Side-chain swaps in a nanobody designed against a Verrucomicrobiota peptidase-domain protein

The target is a peptidase S24/S26A/S26B/S26C domain-containing protein from Verrucomicrobiota.

Target sequence: MDSTHSHPLLPILDQIPHQPGRTFLHQVESDQWKELGVRKQDRLLIEFRPLKEGDLALILHHGQAILTRYHHLPQTTFTPPSPLQPIRKDDAVLQGVVTCLVRTM

Starting nanobody, numbered sequentially along the chain: QVQLQESGGGLVQPGGSLRLSCAASGSTSDIYTMGWYRQAPGKQRELVAAINILGDTNYADSVKGRFTISRDNAKNTVYLQMNSLKPEDTAVYYCTAFVPGESKAYWGQGTQVTVSS

A model of the two together, with the target as the first chain:
């Protein structure tokens, strides 16, 4: 059985350049990531692209989607909000980088 | 919902090869990333390999050059070709699938791989 998965886009998101299959929307369900500047109900545009120092990266870690700050030096790690421990690259599967945040007021 | 069915596990001698398959059914058009984890007795589950819908791959250092992950998007199936198998590759191998916007990946029930001399 097929099920439809849809996230309504705000009109402004339709004007942002993106590539199908390379980008997706993620709706933030809690304030667990507020140390990273992301609030419950924010909508994040996630783009699969090469990482840069300081990027907000959505990763999979043991089957959980976690928003983290990417650091390349001194070693590649993904730093989630406290109290979670930094995650090494070999333990993470990159889903993409936050390129746009939409917050409705 | 996504259901995952692994196959292809078994007993093999060191230096041998196996090919694992994992077929997804259900709401499969939304699957962004598929992959394999493994768990040996007494050890934590660890990432083996992952592949996204674009074909970009991740490998654990311990399997690079020996294992190859591939994906048939039309069949919603991921494969793990395991060559040059070693006793330390002995584990239960679990398939995973990630759907964008969800907080947790889906997991299969696992398939046993045993490499013994």
């Amino acid at each position: 059985m097929d099920s439809t998965h849809s996230h309504p886009l705000l009109p402004i998101l339709d004007q942002i350049p993106h590539q199908p299959g390379r980008t997706f929307l993620h709706q933030v369900e809690s304030d667990q990531w507020k140390e990273l500047g992301v609030r419950k109900q924010d909508r994040l545009l996630i783009e699969f692209r090469p990482l840069k120092e300081g990027d907000l990266a959505l990763i999979l870690h043991h089957g959980q989607a976690i928003l983290t700050r990417y650091h390349h030096l001194p070693q590649t790690t993904f730093t989630p909000p406290s109290p979670l421990q930094p995650i090494r690259k070999d333990d993470a599967v990159l889903q993409g980088v936050v390129t746009c945040l939409v917050r409705t007021m | 919902q996504v259901q995952l069915q692994e196959s292809g596990g078994g007993l093999v001698q060191p230096g041998g090869s196996l090919r694992l398959s994992c077929a997804a059914s259900g709401s499969t058009s939304d699957i962004y990333t598929m992959g394999w984890y493994r768990q040996a007795p007494g050890k934590q589950r660890e990432l083996v390999a992952a592949i996204n819908i674009l074909g970009d791959t991740n490998y654990a250092d311990s399997v690079k050059g020996r294992f190859t992950i591939s994906r048939d998007n039309a069949k919603n199936t991921v494969y793990l070709q395991m060559n040059s198998l070693k006793p330390e590759d002995t584990a239960v191998y679990y398939c995973t699938a990630f759907v964008p916007g969800e907080s947790k990946a889906y997991w299969g029930q696992g398939t046993q791989v045993t490499v013994s001399s």

All structures and binding outcomes here come from computation, not experiment.

Round 1 makes the binder swaps G101->E and A105->Q in CDR3. G101 grazes target L25, H26 and E29, while A105 rests against target G63 and shares a backbone hydrogen bond with it. The predicted effect on affinity is detrimental. E101 only brushes L25, and Q105 meets G63 without the bond. Hydrogen bonds from binder Y37 to target H62 and binder S103 to target A65 also disappear, suggesting that the added bulk displaces the loop.

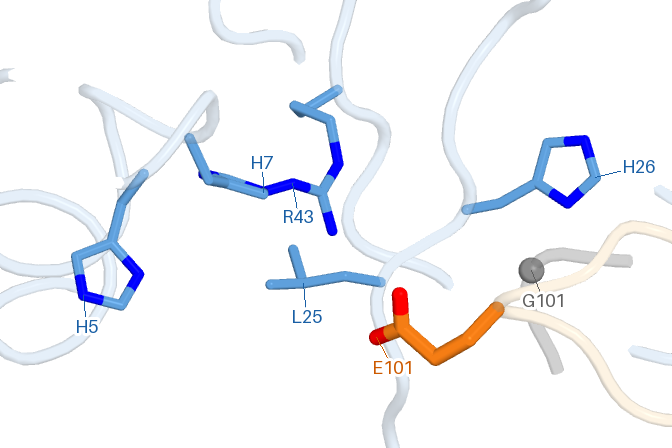
G101->E near target H5, H7, L25, H26 and R43, with the old side chain gray, the new one orange and target residues blue. Only one of the repeated predictions is pictured each time, with dashes for its possible hydrogen bonds; only those that persist from model to model count as bonds in the text.

Round 2 tries F98->Q in CDR3, where the ring lies against target L60, A65 and Q95. The variant is predicted to bind the target far worse. Glutamine keeps only the L60 contact, probably because a flexible polar chain covers this largely nonpolar patch poorly.

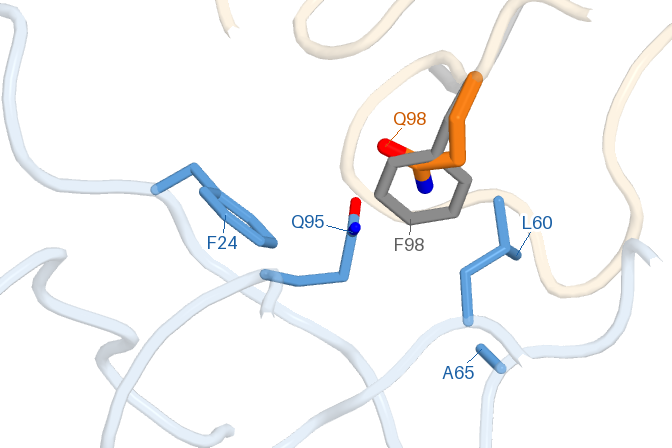
F98->Q with target F24, L60, A65 and Q95.

Round 3 combines S27->E in CDR1 with N52->S in CDR2. S27 has no consistent partner, and N52 skims target F48. When these swaps are introduced, the modelled complex is far weaker. E27 stays unengaged and S52 settles against F48, but binder Y32 loses target Q95 and binder F98 loses target A65. The local contacts do not explain these losses.

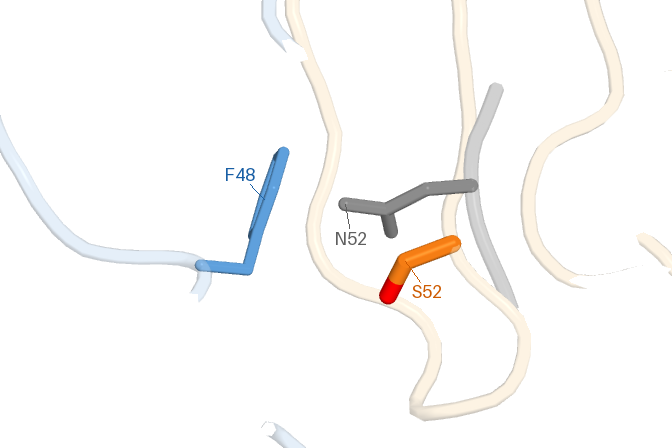
N52->S beside target F48.

Round 4 makes N52->M and L54->Y in CDR2, where N52 lightly touches target F48 and L54 leans on target R22 and F48. Predicted affinity is classed as compromised. M52 contacts target F48 and Q95, while Y54 keeps R22, leaves F48 and hydrogen-bonds to the target G21 backbone. Binder Y32 also gains a bond to the Q95 backbone, so the contacts offer no clear reason for the decline.

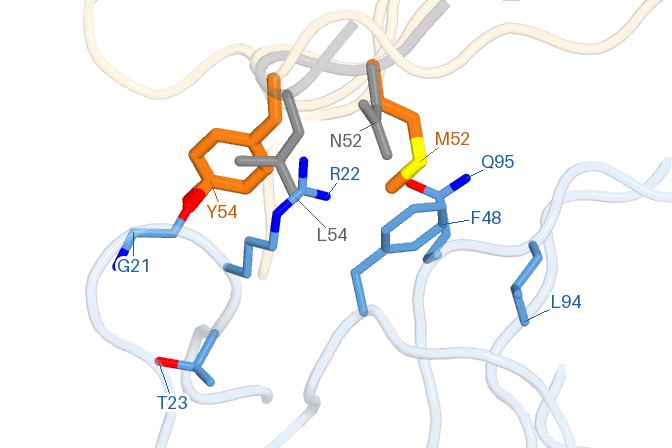
L54->Y and N52->M with target G21, R22, T23, F48, L94 and Q95.

Round 5 pairs F98->Y with S103->I in CDR3. F98 covers target L60, A65 and Q95, and S103 forms a backbone hydrogen bond with A65. This variant's computed binding is stronger than that of the starting design, and it becomes the parent sequence. Those contacts all persist, and I103 additionally reaches target W33. Extra nonpolar burial may help, although this round cannot separate the swaps.

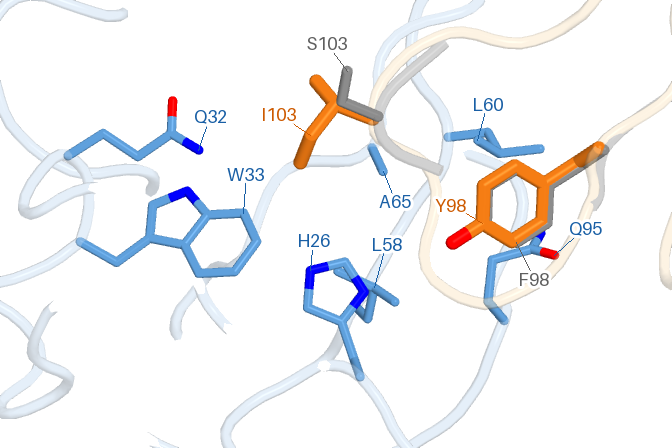
F98->Y and S103->I with target H26, Q32, W33, L58, L60, A65 and Q95.

Round 6 tests I103->A, shortening the residue that touches target W33 and pairs with the target A65 backbone. The expected effect on affinity is strongly detrimental. Alanine loses both interactions and merely grazes target H26. The isoleucine side chain may therefore help hold the backbone in place.

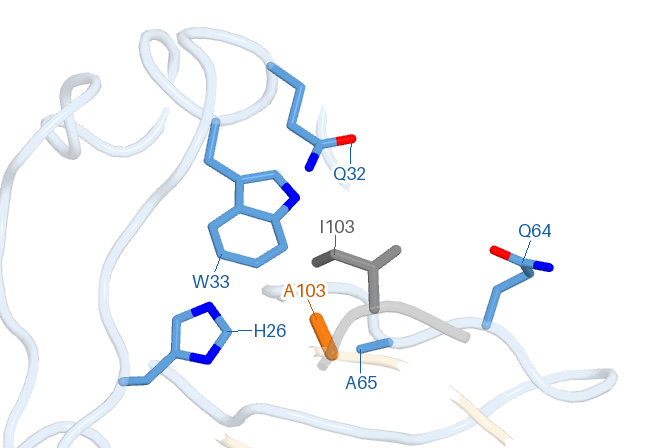
I103->A with target H26, Q32, W33, Q64 and A65.

Round 7 introduces G101->K at a CDR3 glycine in slight contact with target F24 and H26. The variant is predicted to bind far worse. It cannot be placed reliably on the target, so its contacts are unknown. The loop may need the small size or backbone freedom of glycine.

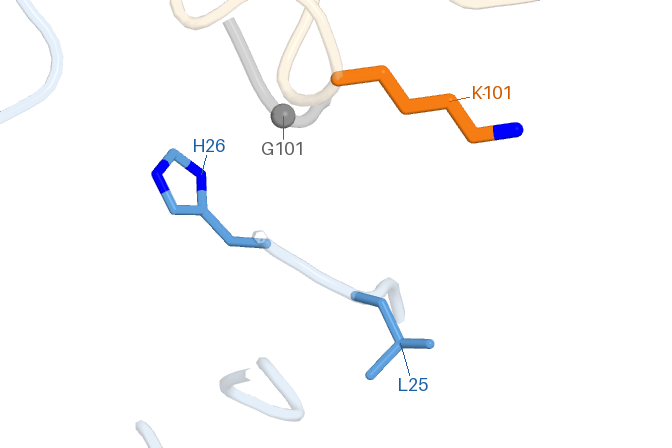
G101->K, laid onto the parent's pose, with target L25 and H26.

Round 8 combines T33->E in CDR1 with I53->V in CDR2. T33 touches target L60 and hydrogen-bonds to target Q95, while I53 just reaches target G21. With these swaps, the complex is expected to be far weaker. No dependable binding arrangement emerges. A long, charged glutamate may fit the threonine site poorly, but the valine could also contribute.

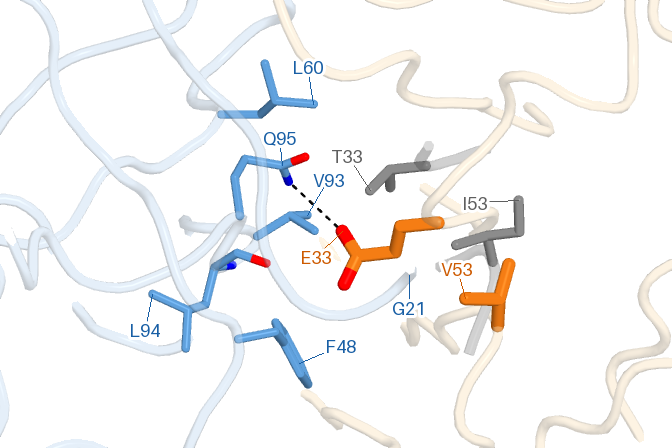
T33->E and I53->V with target G21, F48, L60, V93, L94 and Q95.

Round 9 makes L54->A and D56->S in CDR2. L54 lies across target G21, R22 and F48, and D56 also meets F48. The predicted affinity class is compromised. S56 retains F48, but A54 keeps only a faint contact with R22, making lost leucine packing a plausible cause.

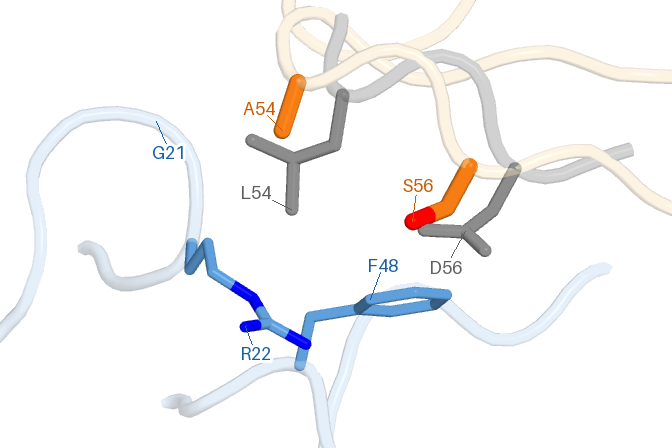
L54->A and D56->S with target G21, R22 and F48.

Round 10 introduces Y32->W in CDR1 and G101->W in CDR3. Y32 sits against target F24 and Q95 and bonds to the Q95 backbone, while G101 skims target F24 and H26. Computed binding of this variant is far weaker than that of the parent sequence. Binder W32 shifts to target G21 and R22, and binder W101 meets target H5. Binder T33 loses target L60, and binder I103 loses target W33, suggesting that one or both large rings disturb the fit.

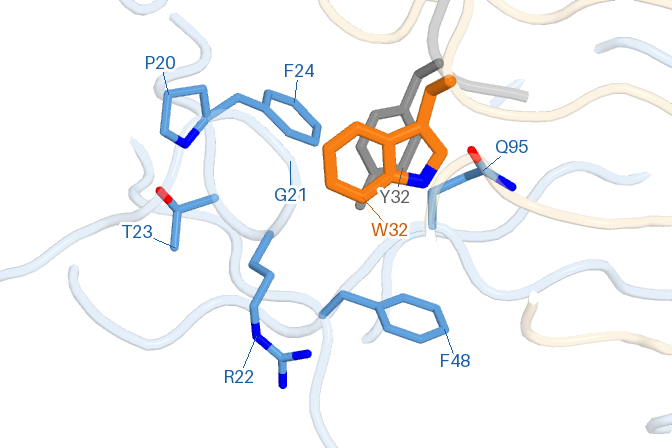
Y32->W with target P20, G21, R22, T23, F24, F48 and Q95.

Round 11 tests T33->I alone, at the residue that contacts target L60 and hydrogen-bonds to target Q95. The predicted effect on affinity is severely detrimental. The variant's position on the target is uncertain. Isoleucine keeps threonine's branching but is larger and lacks its hydroxyl, so this result, like round 8, suggests a need for a small hydrogen-bonding side chain.

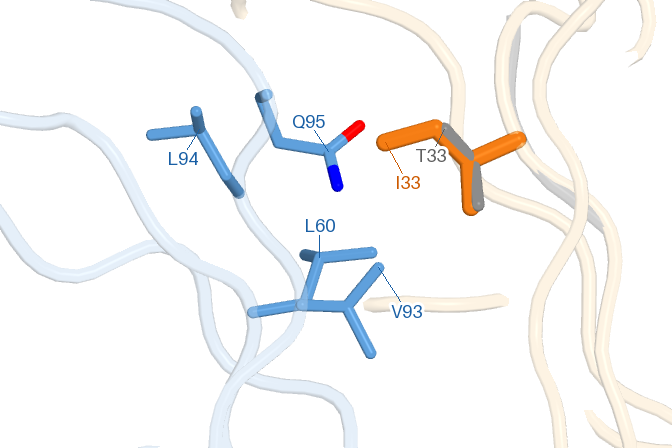
T33->I, laid onto the parent's pose, with target L60, V93, L94 and Q95.

Round 12 makes P100->G in CDR3, where proline rests on target F24. The variant is predicted to bind better and becomes the parent sequence. G100 hardly touches F24, but the backbone of neighboring G101 gains a hydrogen bond to target H26. Removing the rigid proline ring probably lets the loop reach this partner.

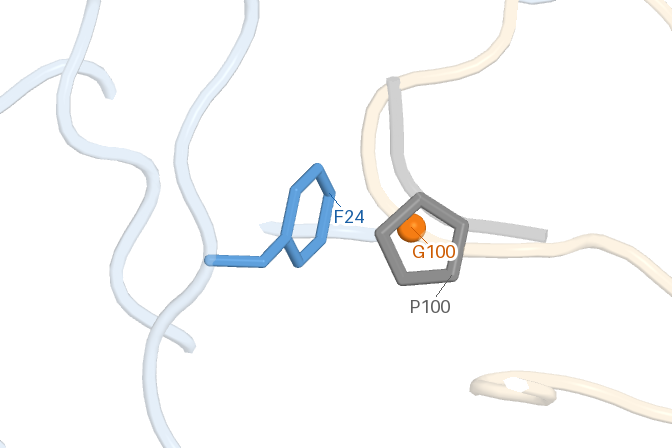
P100->G beside target F24.

Round 13 tries Y98->R, replacing the ring that covers target L60, A65 and Q95. When arginine is introduced, the modelled complex is far weaker. The binder docks differently, with R98 against the similarly positive target R22. Losing the aromatic anchor likely unseats it, and charge repulsion may add to the cost.

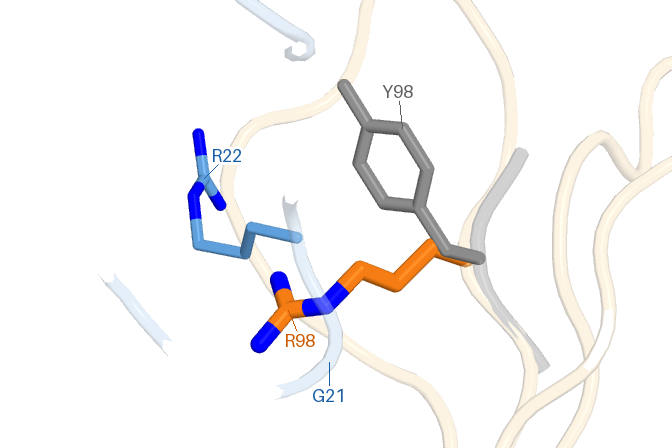
Y98->R with target G21 and R22, the parent laid onto the new pose.

Round 14 combines Y98->D with G100->S. Y98 spans target L60, A65 and Q95, and G100 grazes target F24. Predicted affinity is classed as severely compromised. The binder again shifts, with D98 forming a salt bridge to target R22 and S100 bonding to the target L94 backbone. These polar contacts apparently cannot replace the original packing.

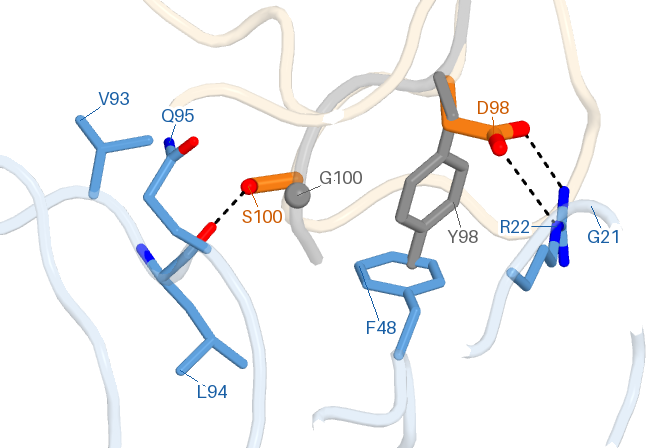
Y98->D and G100->S with target G21, R22, F48, V93, L94 and Q95, the parent laid onto the new pose.

Round 15 makes Y98->F and I103->L. Y98 contacts target L60, A65 and Q95, while I103 in the current parent pairs with the A65 backbone but no longer rests on target W33. This variant's predicted binding is far weaker than that of the parent sequence. F98 keeps the ring contacts, and L103 touches target F24, H26, W33 and L58 but loses the backbone bond. Binder Y32 also leaves target Q95, and binder Y37 leaves target H62. Leucine may gain its packing by pulling the loop out of register, though the missing tyrosine hydroxyl could matter too.

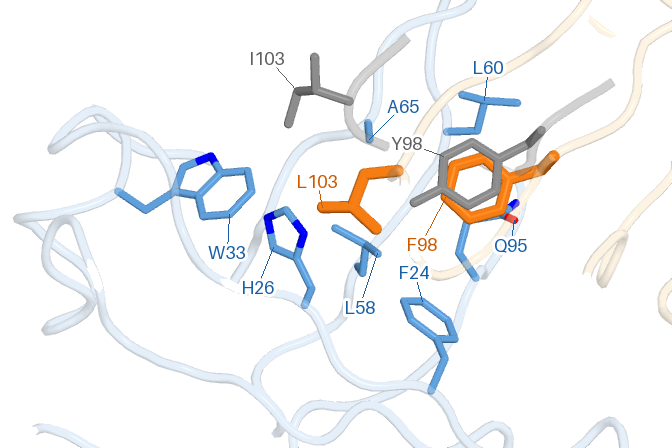
Y98->F and I103->L with target F24, H26, W33, L58, L60, A65 and Q95.

Round 16 tests I103->V at the residue paired with the target A65 backbone. Essentially no effect on affinity is expected, and the parent sequence is retained. Valine preserves the hydrogen bond, perhaps because, like isoleucine, it branches at the beta carbon and favors an extended backbone.

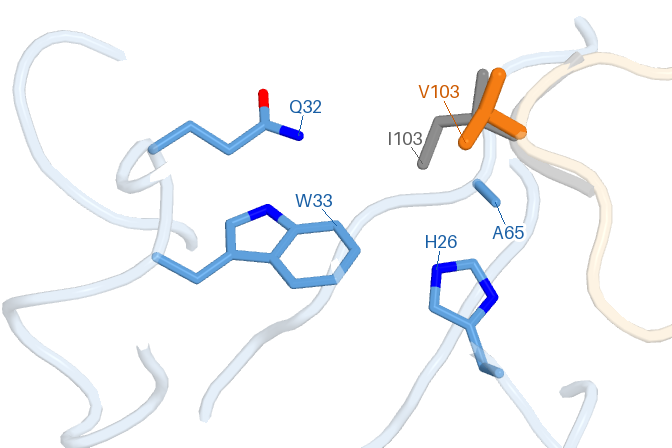
I103->V with target H26, Q32, W33 and A65.

Round 17 makes K104->S in CDR3, where lysine lies along target Q64. The variant is predicted to bind about as well and is not carried forward. Serine hydrogen-bonds to Q64, which may offset the lost packing.

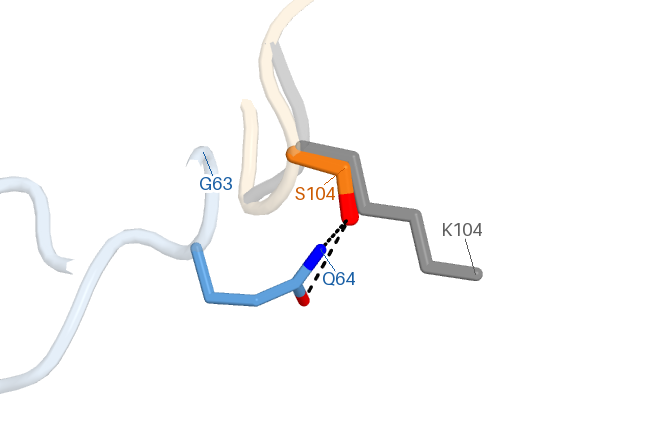
K104->S with target G63 and Q64.

The best design comes from round 12 and carries F98->Y, P100->G and S103->I. Its interface is modelled with confidence, and it is predicted to bind far better than the starting nanobody.

Final sequence: QVQLQESGGGLVQPGGSLRLSCAASGSTSDIYTMGWYRQAPGKQRELVAAINILGDTNYADSVKGRFTISRDNAKNTVYLQMNSLKPEDTAVYYCTAYVGGEIKAYWGQGTQVTVSS

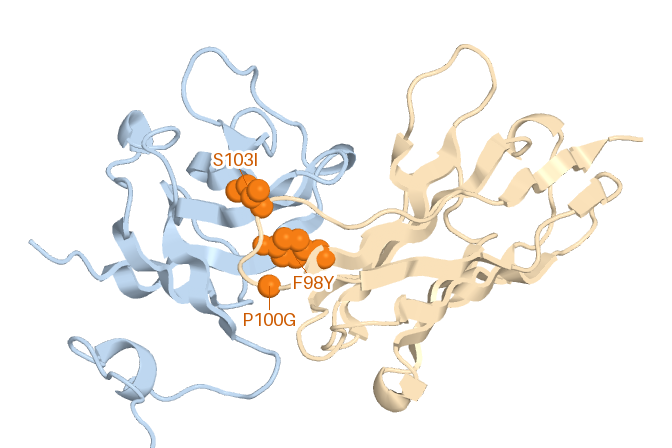
The final complex, with the target pale blue, the binder pale orange and side chains that differ from the start as orange spheres.

The predictions favor an aromatic residue at binder position 98, tyrosine in the best design, over target L60, A65 and Q95, supported by binder Y32 and the small, hydroxyl-bearing T33. In CDR3 they favor glycines at 100 and 101, isoleucine or valine at 103, and backbone bonds from 103 and 105 to target A65 and G63, while 104 accepts lysine or serine. Binder L54 supplies nonpolar contact near target R22 and F48. Framework Y37 and W107 meet target H62, and framework L47 and A50 meet target V93, though these positions are untested.

The predictions disfavor nonaromatic polar or charged residues at binder position 98, isoleucine at 33, lysine at 101 and alanine at 103. Paired swaps also caution, less conclusively, against enlarging 32 or 105, replacing L54, or placing leucine at 103. Added contacts alone do not ensure better predicted binding, and both improvements keep the aromatic anchor and the backbone pairing intact.